Mutations in a nanobody against Trypanosoma heat shock protein 67Bb

Target, heat shock protein 67Bb from Trypanosoma (possibly a single domain of it): MPLNYDQMVDLVNRNQSGESHIPIIDVRGEDEVSDTGMIPTAVNVPLNELADAVHLKDSAFAEKYGSEKPEKSKPVVLYCLKGMRAEKAREVLEQEGYTAINTYPGSWEEWSAHH

Starting nanobody, numbered sequentially rather than by an antibody scheme: EVQLVESGGGLVQAGDSLRLSCTASGRTSNIQLAAWFRQAPGKEREFVSVIILNNGYKDYADSVRGRFSISADSAKNTVYLQMNSLKPEDTAVYYCAVSRSSRFRGARSLGEYDHWGQGTQVTVSS

The two are predicted to dock like this:
């Protein structure tokens, strides 16, 4: 399910306050994230690592990426720079058995224009 | 250009507590990791604790786990190290460091960090 900007702001606020624990994954490359930053509460798991990443044990995922691995039956939100890689990331997670995958198509381009 | 200033060090007795602060200024928008390292006289600088600023995830060296707590206040561009149950072995210059890298796996390594403060002395007497 695609989220718009206002929905992303609401999710970020709820994650920051502890009212929500929905993972937000930035699937851009590490260099891109290092150059720009990320949407608050997000974690960077590059698209080319995503399939391998979700096959890690929970402790190994946390050690590598600094967050809990998203549970397959619970919501997760994916974004990138302009939305294309986020859609590919959705397909990857769908093939890995994730059932509640959301995207933010506006992605970093839209987010950064407002912030 | 990022500038880091540590404060809060001092002389205390074993069992006391101290809170260190590290305030960042300048180009802070892309900072992903903030960490504390320490260096005792004659020893190499060693990892103490790290926080991922974006999500609050934390890690600690085994020698301080359960006694030290790292936290951040993004509104103030400040990272804290709460040090409880201090021991003489905790005596060191404490350094704040930051990185723009999103890779957490290297977060314990000195080479991960591009910007360092000048340090604050913590001395714990017996």
């Amino acid at each position: 399910m695609p989220l718009n900007y206002d929905q992303m702001v609401d999710l970020v606020n709820r994650n920051q306050s502890g009212e929500s624990h929905i993972p937000i994954i930035d699937v851009r490359g590490e260099d891109e994230v290092s150059d720009t930053g990320m949407i608050p509460t997000a974690v960077n798991v590059p698209l080319n690592e995503l399939a391998d990443a979700v096959h890690l044990k929970d402790s190994a995922f946390a050690e590598k990426y600094g967050s809990e691995k998203p549970e397959k039956s619970k919501p997760v939100v994916l974004y990138c720079l302009k939305g294309m890689r986020a859609e590919k990331a959705r397909e990857v997670l769908e093939q890995e058995g994730y059932t509640a995958i959301n995207t933010y198509p506006g992605s970093w381009e839209e987010w950064s224009a407002h912030h | 250009e990022v500038q880091l200033v540590e404060s809060g060090g001092g002389l205390v007795q074993a069992g006391d507590s101290l809170r260190l602060s590290c305030t960042a200024s300048g180009r802070t928008s892309n900072i992903q990791l903030a960490a504390w390292f320490r260096q005792a006289p004659g020893k190499e600088r060693e990892f103490v604790s790290v926080i991922i600023l974006n999500n609050g995830y934390k890690d600690y060296a085994d020698s301080v786990r359960g006694r030290f707590s790292i936290s951040a206040d993004s509104a103030k561009n400040t990272v804290y190290l709460q040090m409880n149950s201090l021991k003489p072995e905790d005596t060191a210059v404490y350094y704040c460091a930051v990185s723009r890298s999103s890779r957490f796996r290297g977060a314990r390594s000195l080479g991960e960090y591009d910007h360092w403060g000048q340090g604050t002395q913590v001395t714990v007497s017996s």

None of these binders was made or tested, so every structure and binding effect below is a prediction.

1. N54K, in the nanobody's CDR2, sent computed binding sharply down. N54 had hydrogen bonded to the backbone of target I39 and A42, rested against P40 and made a main-chain hydrogen bond with T41. The mutant had no reliable bound pose. A short amide can both donate and accept hydrogen bonds along an exposed loop backbone, and the longer, charged lysine probably could not match that fit.

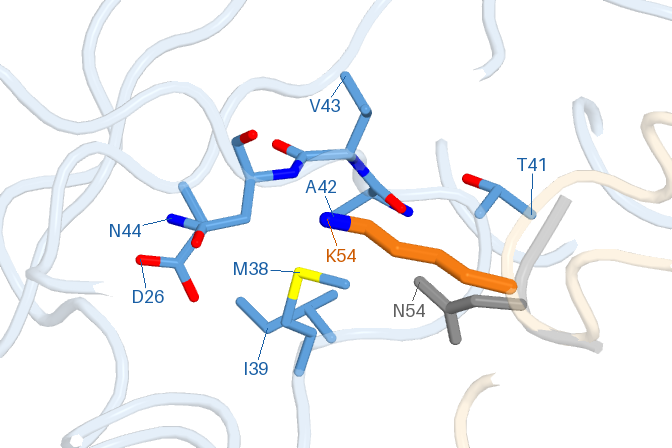
N54K overlaid on the earlier pose near target I39, T41 and A42, with the old side chain gray, the new one orange and target residues blue. In every panel, a dashed line is a polar contact in that particular model; the text goes by what most predictions agree on, which may be fewer bonds.

2. S102D, in CDR3, was computed to be highly unfavorable. The serine had sat against target N44 and hydrogen bonded to it, whereas the aspartate mutant could not be placed with confidence. Target E30 lay nearby, so a likely cause was repulsion between the carboxylates, along with the loss of the hydroxyl donor.

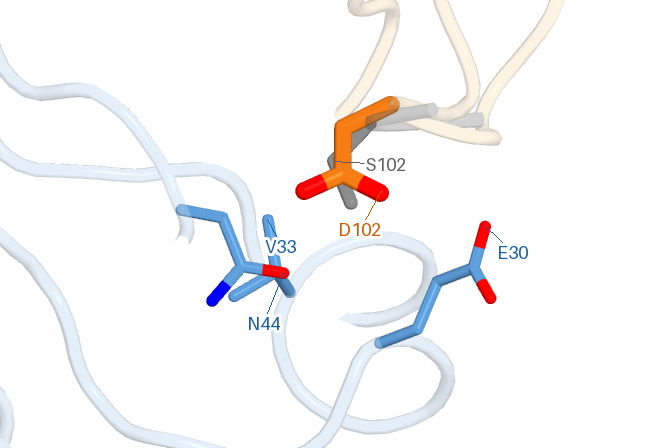
S102D with target E30, V33 and N44.

3. R100F and R103H, made together in CDR3, were expected to hurt. F100 kept the hydrogen bond from its backbone to target S34. H103 still lay against target E30 and bonded to it through the backbone, but the arginine's salt bridge was gone, as was the bond from nanobody N30 to target S34. A mostly neutral histidine is a poor substitute for arginine beside a glutamate, although either mutation could have been responsible.

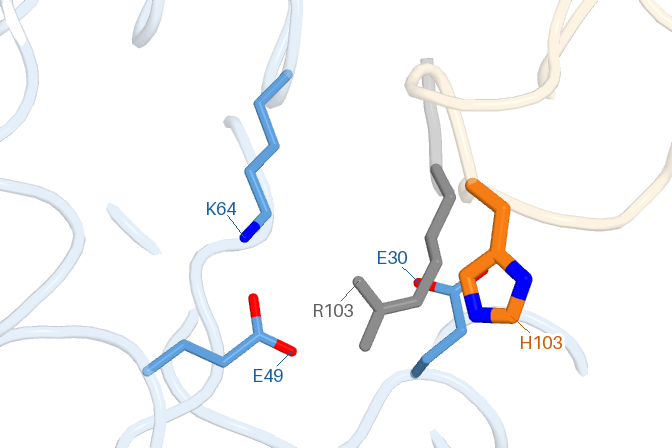
R103H with target E30, E49 and K64.

4. With S29Y in CDR1, computed binding went up. The serine had made no lasting contact, while the tyrosine lay against target T36, taking over that contact from nanobody N30. The ring presumably covered surface that a serine was too short to reach. This mutant became the best design so far, and Y29 was carried forward.

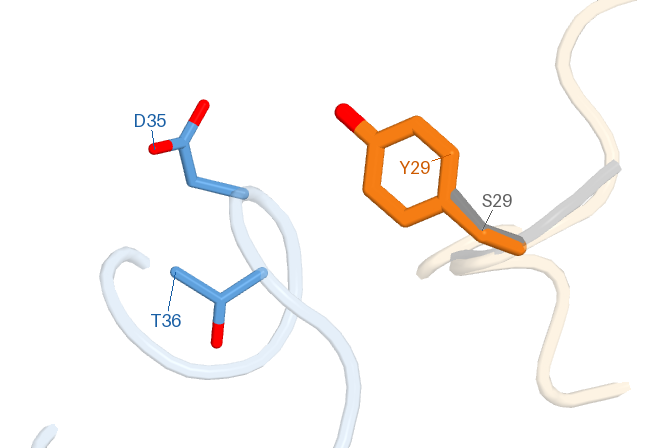
S29Y with target D35 and T36.

5. F104Y, in CDR3, was computed to be unfavorable. Both rings lay against target E63, Y65 and G66, but only the phenylalanine made a main-chain hydrogen bond with K64. Nanobody S101 and S102 also lost their bonds to target E30, while S102 picked up V33 and S34, and nanobody N30 reached G37. The added hydroxyl may have nudged CDR3 into a poorer position.

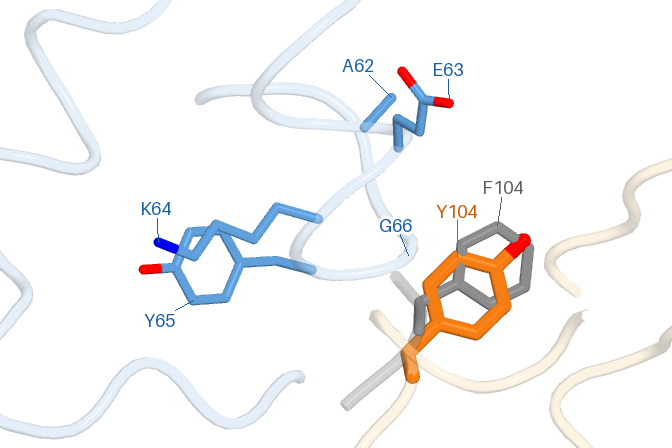
F104Y with target E63, K64, Y65 and G66.

6. Computed binding went down when Q32S in CDR1 was paired with F104M. In the best design so far, Q32 hydrogen bonded to the backbone of target V33, and serine did not hold that contact. M104 kept the bond to target K64 and still touched G66, but no longer covered E63 or Y65. Nanobody R100, S101 and S102 lost hydrogen bonds to target S34 or E30, though R103 regained its salt bridge with E30. Methionine perhaps covered this patch less well than a flat ring, but the two effects could not be separated.

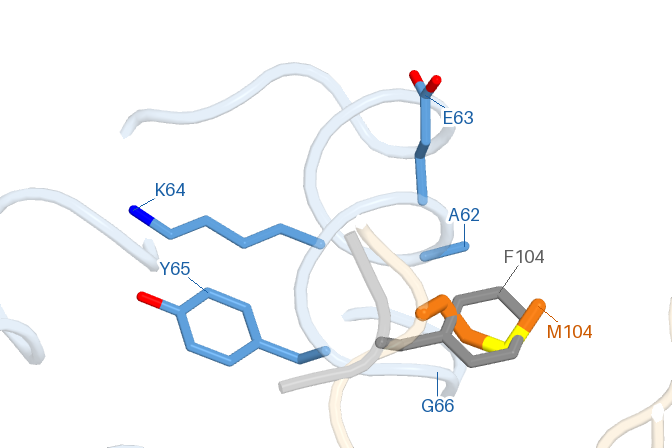
F104M with target E63, K64, Y65 and G66.

7. N30T, in CDR1, was expected to hurt. The asparagine had hydrogen bonded to the backbone of target S34 and D35, whereas threonine only leaned on T36. In CDR3, R100 gained a bond to the target S34 backbone and R103 paired with E30, but R103 also approached the like-charged K64, and S102 lost its bond to E30. The shorter, branched threonine apparently could not reach the backbone groups that the amide had used.

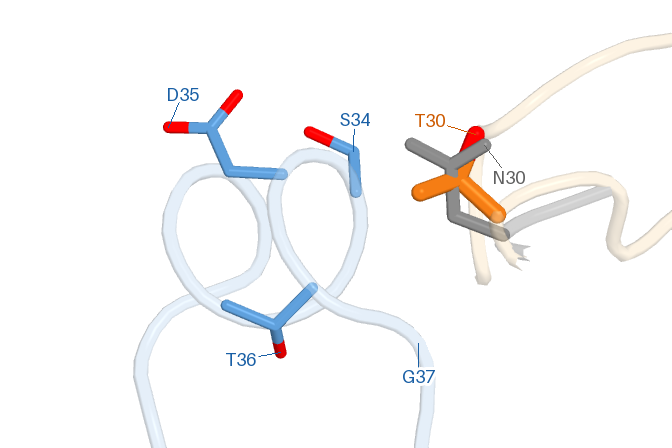
N30T with target S34, D35 and T36.

8. N54L was computed to be very unfavorable. The asparagine's contacts along target I39 to A42 gave way to a model with no dependable binding mode. Leucine is about the size of asparagine, but its side chain cannot hydrogen bond. Taken with N54K, this suggested that the site needed a side chain that was both compact and polar.

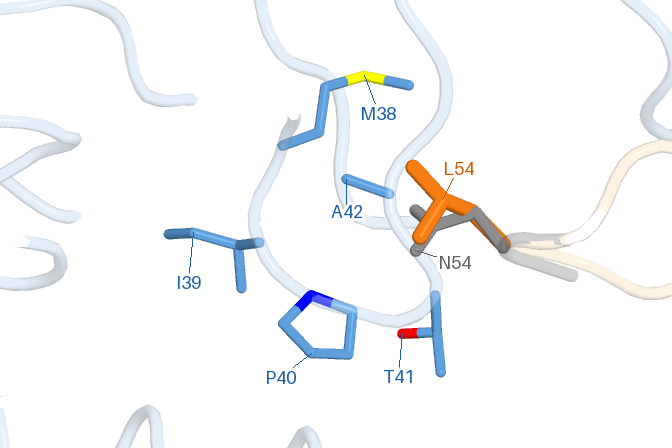
N54L overlaid on the earlier pose near target I39, P40, T41 and A42.

9. Combining N30G with N55G in CDR2 lowered computed binding steeply. N30 had bonded to the backbone of target S34 and D35, and N55 to that of G66. With both side chains removed, no convincing complex emerged. Glycine also loosens loops, which may have added to the cost, but the pair did not show how much N55 mattered alone.

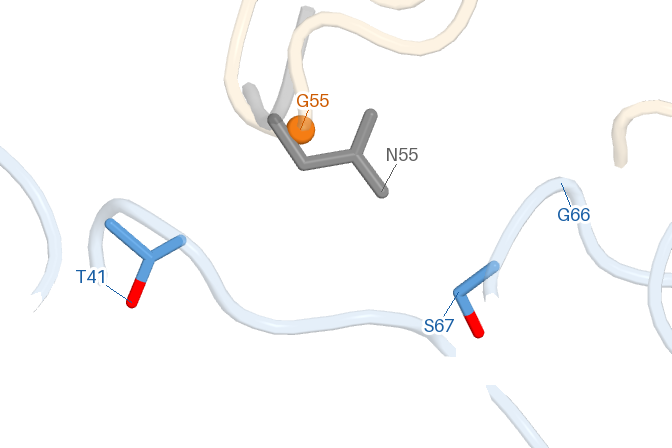
N55G overlaid on the earlier pose near target T41, G66 and S67.

10. S101Y, in CDR3, was expected to hurt a great deal. The serine had hydrogen bonded to target E30, and the mutant's placement on the target was uncertain. Tyrosine also carries a hydroxyl, but at the far end of a bulky ring, which probably had no room where the serine had sat.

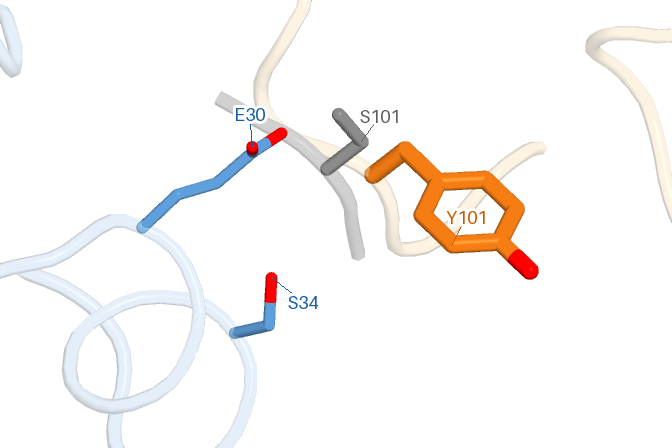
S101Y with target E30 and S34.

11. For Y29F together with Q32S, computed binding went down. F29 lay against target T36 as the tyrosine had, while S32 again gave up the bond to the target V33 backbone. Nanobody N30 returned to T36, and S102 traded its bond with target E30 for contacts with V33 and S34. The loss of the glutamine was a plausible cause, but Q32S was never tried alone and the tyrosine hydroxyl may also have mattered.

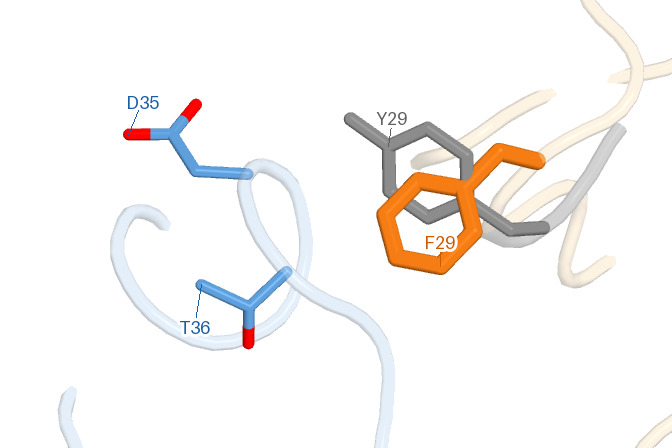
Y29F with target D35 and T36.

12. I52V in CDR2 plus R100K was computed to be favorable. I52 had rested on target G66 and R100 had bonded through its backbone to S34, but their replacements only grazed those residues. Nanobody N54 and S102 also lost main-chain bonds to target T41 and E30, respectively. R103 regained its salt bridge with target E30, while moving near K64. The smaller side chains may have let the loops settle differently, though the contacts did not clearly explain the gain. Both mutations were kept in the best design so far.

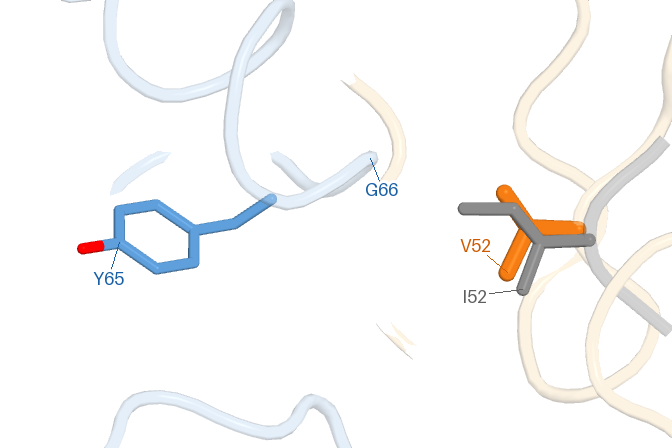
I52V with target Y65 and G66.

13. Y29L with Y57I in CDR2 was expected to hurt badly. The tyrosines had covered target T36 and target A62 and G66, respectively, and without them the model found no trustworthy pose. Branched aliphatic side chains may have covered these surfaces less well than flat rings, but neither mutation was isolated.

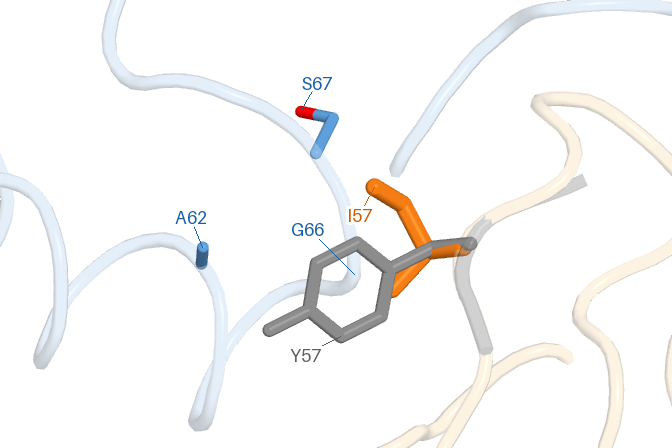
Y57I with target A62, G66 and S67.

14. E112K, in CDR3, was expected to help. Neither side chain made steady contact with the target, but nanobody R105 now lay against target E63 and formed a salt bridge with it. The effect was therefore probably indirect. Reversing the charge may have freed R105 from an attraction within its own loop, or simply suited a target surface rich in acidic residues. K112 joined the best design so far.

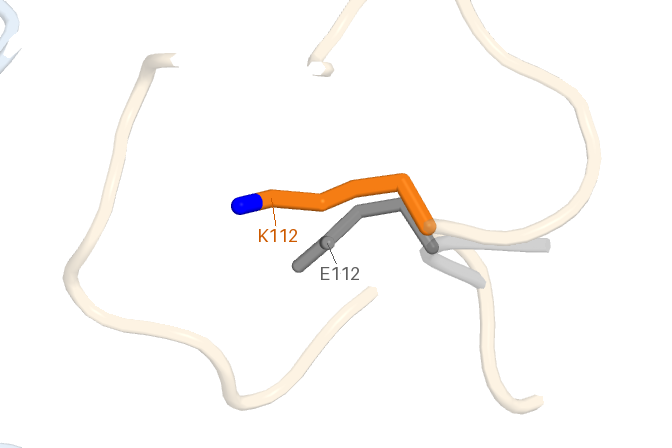
E112K, with no target residue close enough to be drawn.

15. Y29L combined with F104D was computed to be strongly unfavorable. Y29 had covered target T36, and F104 had covered E63, Y65 and G66 while bonding to the K64 backbone. The mutant could not be positioned reliably. Aspartate removed the ring and would have put negative charge near target E63, a plausible penalty, although Y29L could also have contributed.

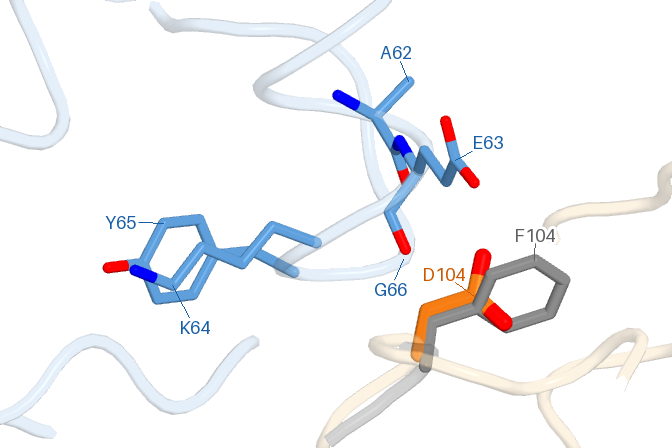
F104D with target E63, K64, Y65 and G66.

16. K100R, which restored the original residue, brought computed binding down. Where lysine had only brushed target S34, arginine recovered the backbone hydrogen bond, and nanobody N54 regained its main-chain bond with target T41. These added bonds did not account for the result. The reversal did show that the predictions preferred lysine in this background, so K100 stayed.

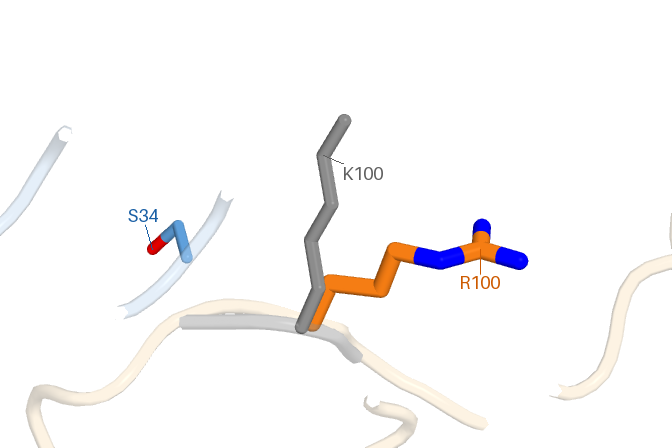
K100R with target S34.

17. Y57F left computed binding essentially unchanged. Phenylalanine lay against target A62 and G66 just as tyrosine had, suggesting that the ring made the useful contact and the hydroxyl added little. The best design so far kept Y57.

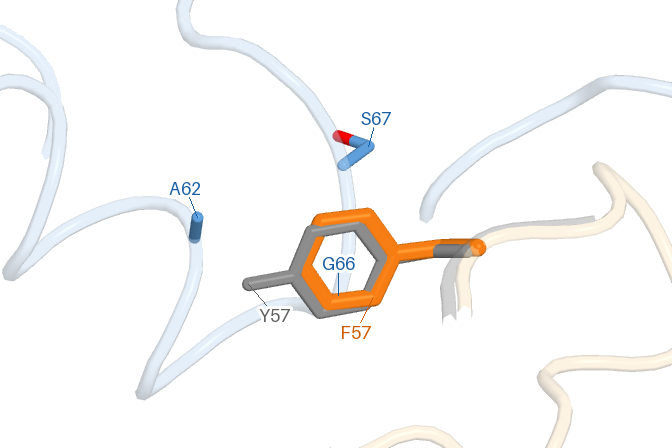
Y57F with target A62, G66 and S67.

18. With Y57E, computed binding fell sharply. The ring on target A62 and G66 was replaced by a flexible, charged side chain, and no credible pose remained. Since phenylalanine had been tolerated, the likely causes were the loss of a flat nonpolar face and the cost of bringing a carboxylate against this patch.

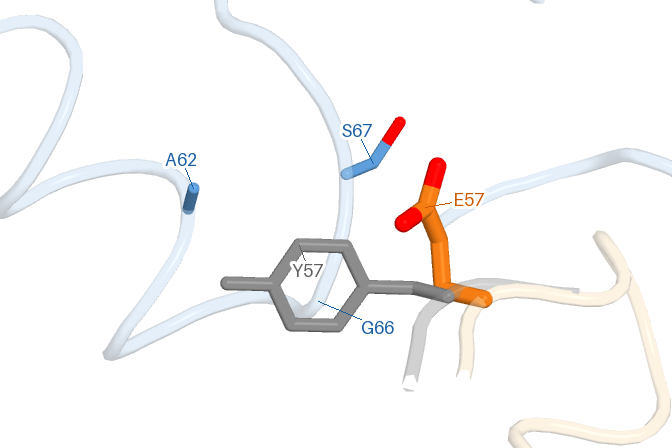
Y57E with target A62, G66 and S67.

The best design overall was mutant 14, carrying S29Y, I52V, R100K and E112K. Its predicted binding was far better than that of the starting nanobody, and its interface was modelled with confidence.

Final sequence: EVQLVESGGGLVQAGDSLRLSCTASGRTYNIQLAAWFRQAPGKEREFVSVIVLNNGYKDYADSVRGRFSISADSAKNTVYLQMNSLKPEDTAVYYCAVSKSSRFRGARSLGKYDHWGQGTQVTVSS

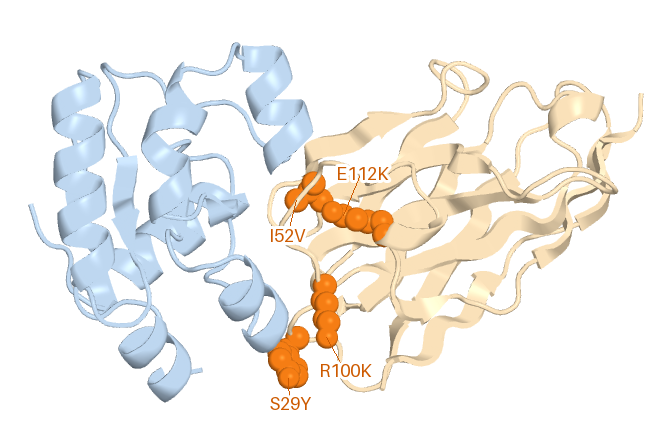
The final complex, with the target pale blue, the nanobody pale orange and the side chains that differ from the start shown as orange spheres.

For this target, the predictions favored short amides facing exposed loop backbone: nanobody N54 at target I39 and A42, and N30 at S34. N55 played a similar role at target G66, though it was never changed alone. They also favored aromatic rings, with nanobody Y29 on target T36, tyrosine or phenylalanine at 57 on A62 and G66, and phenylalanine specifically at 104 on E63, Y65 and G66.

In CDR3, the predictions favored small hydroxyl side chains at 101 and 102, facing target E30 and N44, and lysines at 100 and 112, where the benefit seemed indirect. Positive charge also appeared to suit this surface: in the final model, nanobody R103 paired with target E30 and E49 and R105 with E63, despite the nearby K64. The changes to avoid, by these predictions, were acidic residues at 57 or 102 and probably 104, a bulky ring at 101, an added hydroxyl at 104, and loss of the amide at 30 or 54.